The target is TsaE, a tRNA threonylcarbamoyladenosine biosynthesis protein from a gammaproteobacterium: MAEQVKHAFFLADEEDTLAIGRAYAQCLKAPLVIFLEGDLGAGKTTFVRGVLQGLGASDIVVSPTYTLVEEYSTDDFVIHHLDLYRLTKPQDLEGLGFRDRVGQESVVFIEWPERAQSHLPEPDHRIQLSYRDEGRTLLIFSEGNSELDIVLR

The starting design, a 77-residue minibinder, is the first reference: SPRYFHQSEEEFGPELFQRLVAFALENFLPFMQFLRDLRALGDGSPSFEEIEELIRRAFEDPDLAEELIEIFREALQ

Backbone model:
Amino acid sequence: MAEQVKHAFFLADEEDTLAIGRAYAQCLKAPLVIFLEGDLGAGKTTFVRGVLQGLGASDIVVSPTYTLVEEYSTDDFVIHHLDLYRLTKPQDLEGLGFRDRVGQESVVFIEWPERAQSHLPEPDHRIQLSYRDEGRTLLIFSEGNSELDIVLR
Amino acid sequence: SPRYFHQSEEEFGPELFQRLVAFALENFLPFMQFLRDLRALGDGSPSFEEIEELIRRAFEDPDLAEELIEIFREALQ
């Protein structure tokens, strides 16, 4: 029952976080729910920016901390990026139309999922980013019924 | 080419991989140096002796070096 690490990435700097985001993007298929965990500055938003770069979106990705939800369209699916850092009550998720966003043809990245714990679906991937000795790690844990067993290129 | 280093459960098996990750997180800087040195050997498959030498080079504490060497030795069985 203990959740085990499936993939470990060892990163020197922020550019590496972008690069792994670009690589992760090439393995995406809808539907997916992805939890991004880690302290402020660990690279959660940078990772999502890398994913968007890998899918050919704009290089300008504004952190959704100032808005709770950002949407991006691709040819095959919609990407939702939620930053729950400023979420004060879990019930406020309902006002954001969250459940409508977690559907077919959607890939949902959720930063600070612990702010809404029992109000979120089970993730397909749980990704933990950490700042370590001036470097960074990105760990991907078991995802239950996730279909994302694709080896990153 | 990728700039980051990737390790996976598939390469080591679940139990050994958890040991590797725990070790790497606790000894991040010398582990990163070992990975950089390993990549510098090129794209081929290094021998266990090459891996052992690079680990001993990266880790000043011989007990830590031996711990990582044993993880790789078990992975090759």

The site centres on the target strand from K6 to L11, flanked by a helix bearing D16 and I20 and by the turn between R132 and T137. The binder pairs a short strand with the first of these and lays two helices over the adjoining surface. All structures and outcomes here are computed, so every verdict on binding is a prediction from a modelled interface score.

The first variant combines R3→K and V21→A. Binder R3 forms salt bridges with target D13 and D16, while V21 contacts target V5 and L139. The variant is far inferior by the score and has no reliable placement. Shortened reach or lost hydrophobic contact could each be responsible.

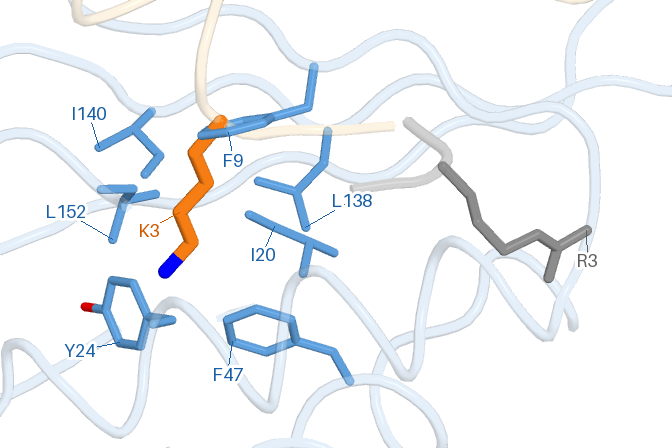
R3→K overlaid on the reference pose with target F9, I20 and L152, showing the old side chain in gray, the new in orange and the target in blue. Each close-up shows one of several predicted models, with close polar atoms joined by dashes; the text goes by what most predictions agree on, which may be fewer bonds.

R3→L changes the same arginine, accompanied by F17→L, whose original ring lies against target V5, K6 and H7. By the score, this pair is markedly inferior. L3 hydrogen-bonds through its backbone to target A12 and D16, while L17 retains only V5. The missing salt bridges and reduced packing probably outweigh the new contacts.

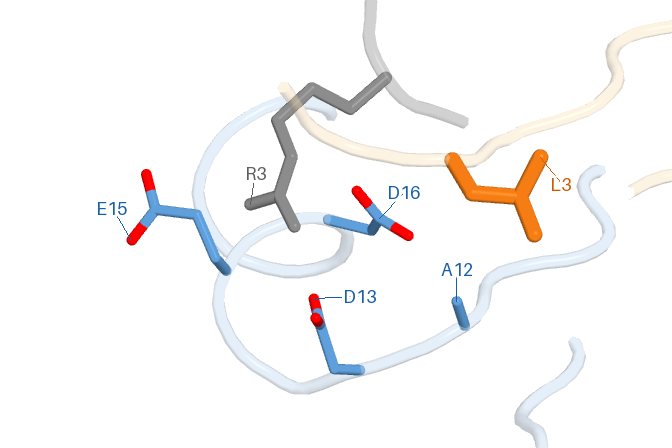
R3→L with target A12, D13, E15 and D16.

Next come H6→Y and Q18→N. Binder H6 hydrogen-bonds to target H7 and touches F9; Q18 touches target Q4 and V5 and bonds to the V5 backbone. The result is greatly inferior, with no dependable model of the complex. Tyrosine may be too large, or asparagine too short.

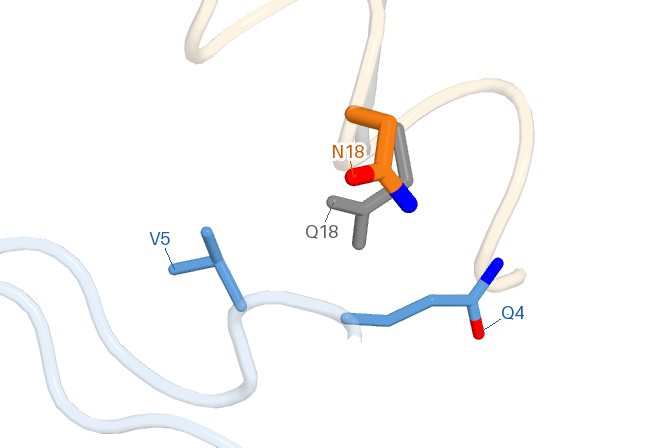
Q18→N overlaid on the reference pose beside target Q4 and V5.

E9→R and L29→K introduce two positive charges. Binder E9 has a backbone hydrogen bond and a salt bridge with target K6, and L29 rests on target D133. The score rates the variant far inferior. R9 keeps the backbone bond and gains a bond to target Q4, but brings like charge close to K6; K29 touches target E134. Repulsion is a plausible cause, though it is not isolated.

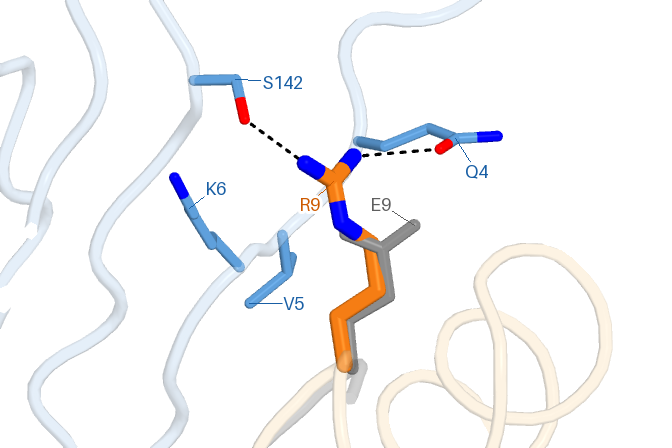
E9→R with target Q4, V5 and K6.

Q18→L alone replaces the amide that bonds to the backbone of target V5. It proves much inferior by the score, and its binding pose is uncertain. Leucine is similar in size but has no polar group, which suggests that hydrogen bonding matters here in this reference.

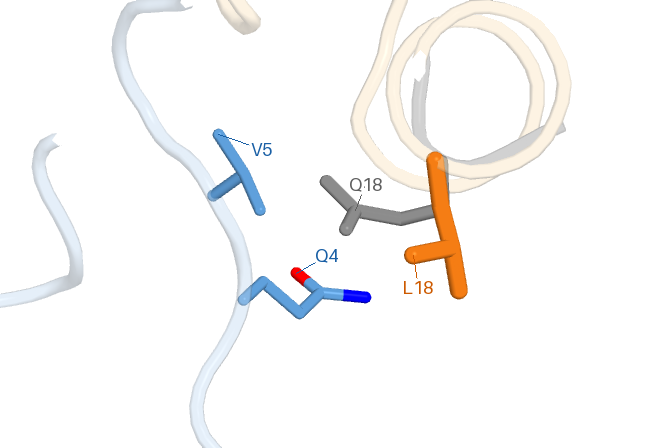
Q18→L overlaid on the reference pose near target Q4 and V5.

F5→L and F31→Q alter two partners of target F10: binder F5 pairs with its backbone, and F31 packs against it. Together they are far inferior and yield no convincing complex. Leucine can still make backbone bonds, so lost aromatic bulk at either position is a reasonable suspect.

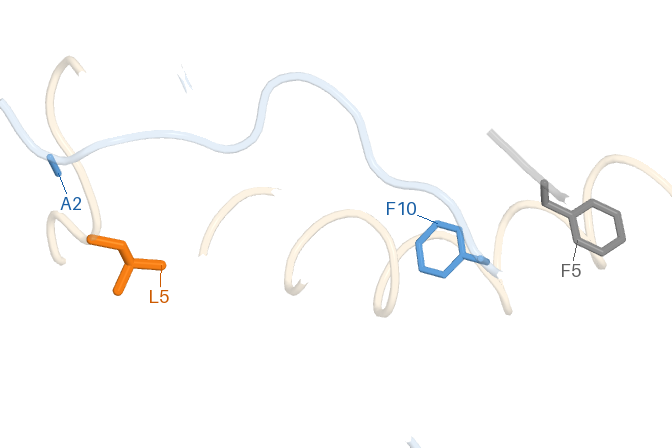
F5→L overlaid on the reference pose with target A2 and F10.

Q18→L returns with A24→P, at a helical alanine touching target F10. The score again places the variant far below the reference, without a trustworthy pose. Proline tends to disrupt helices, but Q18→L suffices for such a loss, so the proline's effect is unknown.

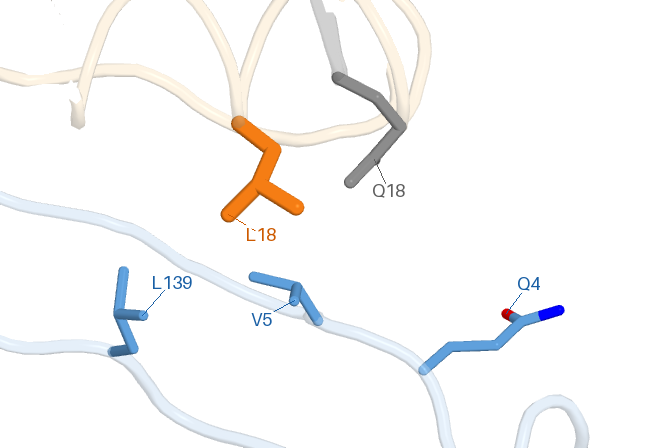
Q18→L with target Q4, V5 and L139.

Y4→F removes the hydroxyl from a ring lying among target F9, L11, D16, A19 and I20, while E9→F replaces the partner of target K6. This combination is strongly inferior, and its position on the target is unresolved. Both mutations remove polar groups, and either loss might matter.

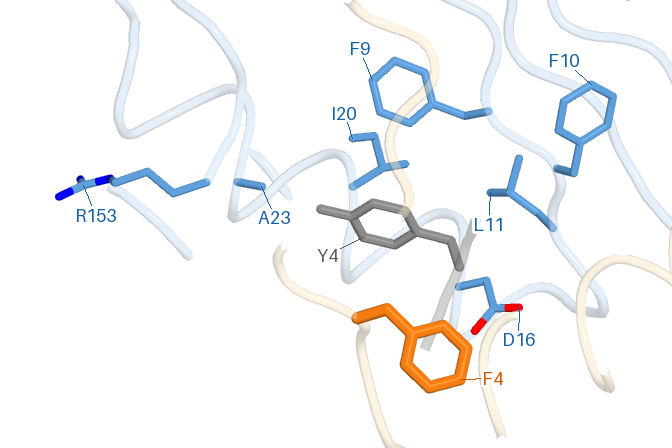
Y4→F overlaid on the reference pose among target F9, L11, D16 and I20.

R3→Y exchanges the arginine facing target D13 and D16, and F31→L shrinks a side chain against target F10. A far inferior score follows, with no secure pose. Tyrosine cannot form salt bridges and leucine lacks a flat aromatic face, offering two inseparable explanations.

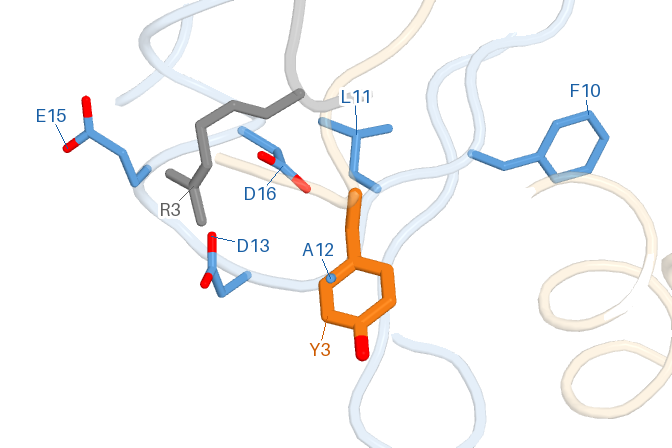
R3→Y overlaid on the reference pose near target D13, E15 and D16.

E11→Q changes a binder loop residue without persistent target contact, and L29→R changes the leucine on target D133. This variant is superior by the score, and both mutations enter the reference. Q11 still has no stable partner, whereas R29 forms a salt bridge with target E134. Charge complementarity at this acidic turn is the likelier explanation, although E11→Q may contribute.

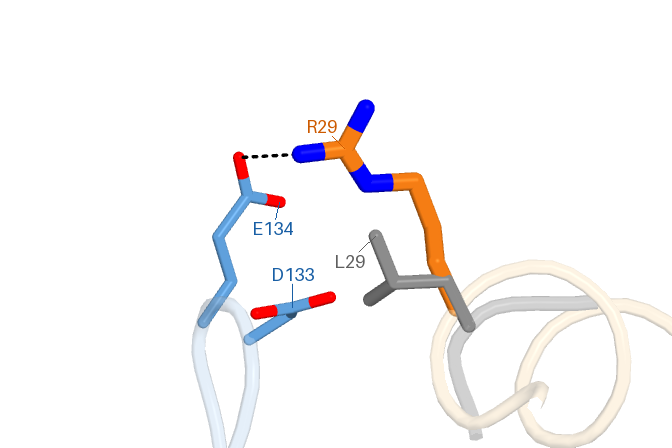
L29→R with target D133 and E134.

F28→T replaces a ring that spans target F10, R132, G135, R136 and T137. The score finds it inferior to the new reference. T28 merely grazes R132, apparently being too small to fill the space between the target's strand and turn.

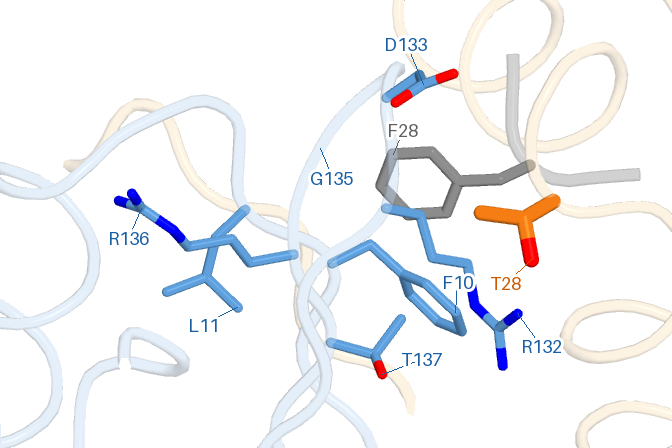
F28→T with target F10, R132 and G135 through T137.

F31→S alters, on its own, the phenylalanine packed against target F10. It is inferior by a wide margin and cannot be placed reliably. Lost aromatic packing is the likely reason, consistent with the earlier variants carrying glutamine or leucine here.

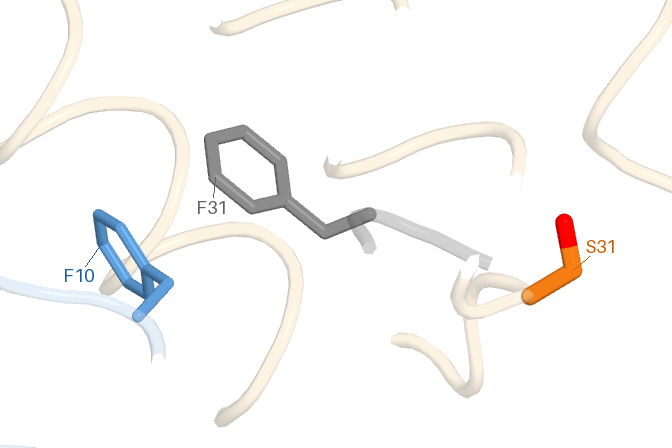
F31→S overlaid on the reference pose beside target F10.

P14→Y concerns a proline in the binder's first helix that only brushes target Q4. By the score, the variant is far inferior. Y14 packs against Q4, and small gains appear elsewhere, but binder Q18 loses target Q4 and binder V21 loses target L139. The helix may shift, though these contacts do not clearly explain so large a loss.

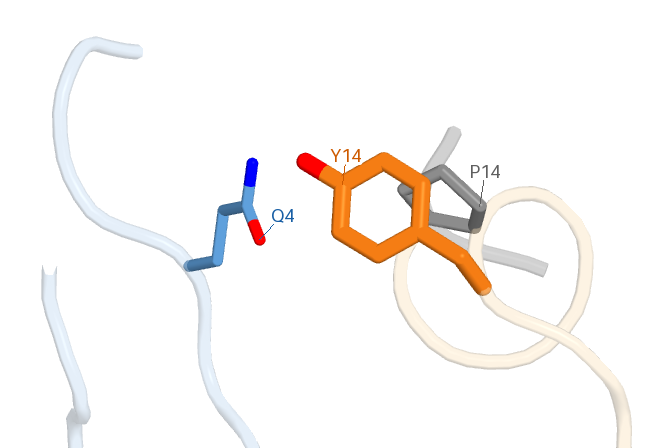
P14→Y with target Q4.

L25→E puts an acid in place of a leucine lying on target R132 and T137. The variant scores as superior and becomes the reference. E25 keeps both contacts while adding a salt bridge to R132 and a hydrogen bond to T137, so a carboxylate seems to suit this polar patch. Elsewhere, binder F17 gains target A8 and binder M32 gains target A12. Binder E9 loses its salt bridge and Q18 its contact with target Q4 and bond to V5, so these interactions appear dispensable in this setting.

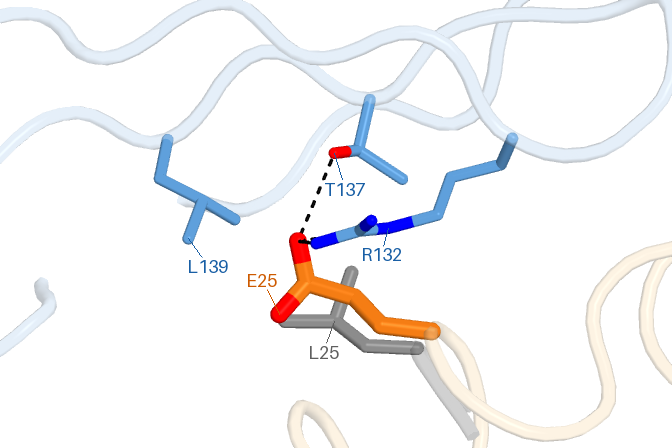
L25→E with target R132, T137 and L139.

E9→Q neutralizes a residue that now touches target Q4 and K6 and pairs with the K6 backbone. The score is essentially unchanged, and the mutation is not retained. Q9 preserves the pairing and adds hydrogen bonds to target Q4 and the V5 backbone. With the salt bridge already absent, the charge probably contributes little.

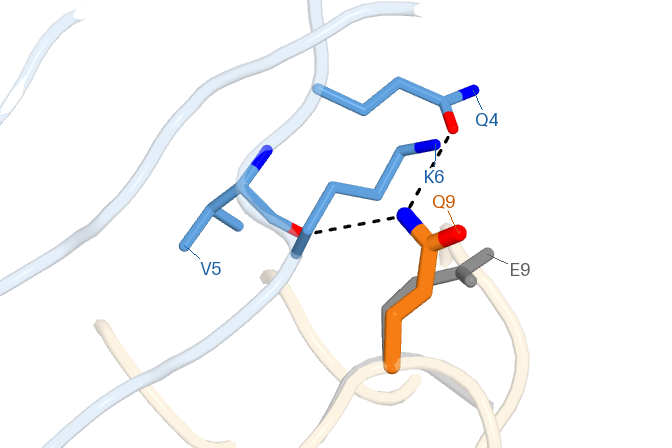
E9→Q with target Q4, V5 and K6.

F5→Y adds a hydroxyl to a ring against target F10, and F28→D replaces the ring spanning target F10 and the R132–T137 turn. The pair is far inferior by the score, leaving the binding pose in doubt. Aspartate, like threonine, probably leaves the space at position 28 unfilled, but F5→Y may share responsibility.

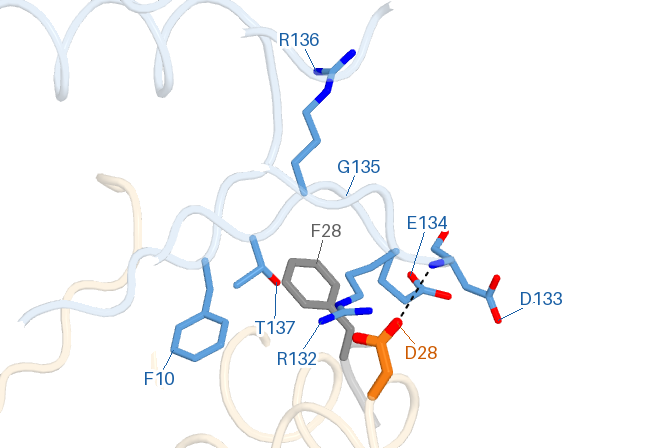
F28→D with target F10, R132, D133, E134 and T137.

The best design carries E11→Q, L25→E and L29→R, is superior to the start by the score, and has a confidently predicted interface: SPRYFHQSEEQFGPELFQRLVAFAEENFRPFMQFLRDLRALGDGSPSFEEIEELIRRAFEDPDLAEELIEIFREALQ

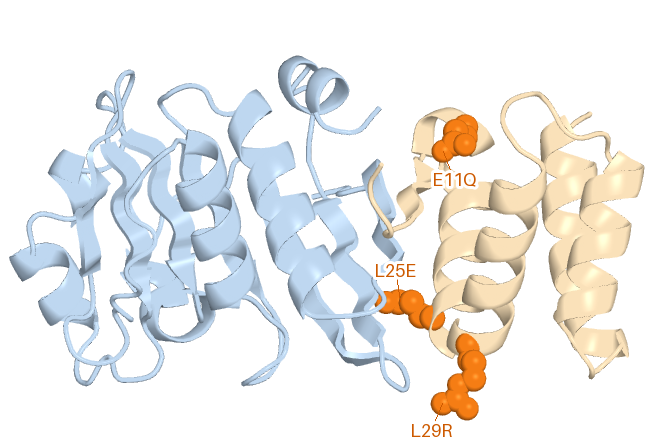
The final complex, with the target pale blue, the binder pale orange and the side chains differing from the start as orange spheres.

The predictions favor a binder that pairs its backbone at positions 5, 7 and 9 with target F10, A8 and K6, and surrounds F10 with nonpolar side chains at 5, 24, 28, 31, 32 and 35. Phenylalanine at 28 and 31 has the clearest support, since a small polar replacement at either is inferior. Binder Y4 covers the patch around target L11 and I20, H6 bonds to target H7, and F17 and V21 provide further packing, although none of these is tested alone.

Around this core, the predictions favor complementary charge: glutamate at 25 for target R132 and T137 and, on evidence from paired mutations, arginine at 3 for target D13 and D16. Arginine at 29 suits the acidic turn, though it retains only a backbone bond to target D133 in the final model. Position 9 accepts glutamate or glutamine. The changes to avoid are shrinking the aromatic core, tyrosine at 14, leucine at 18 and, more tentatively, positive charge beside target K6.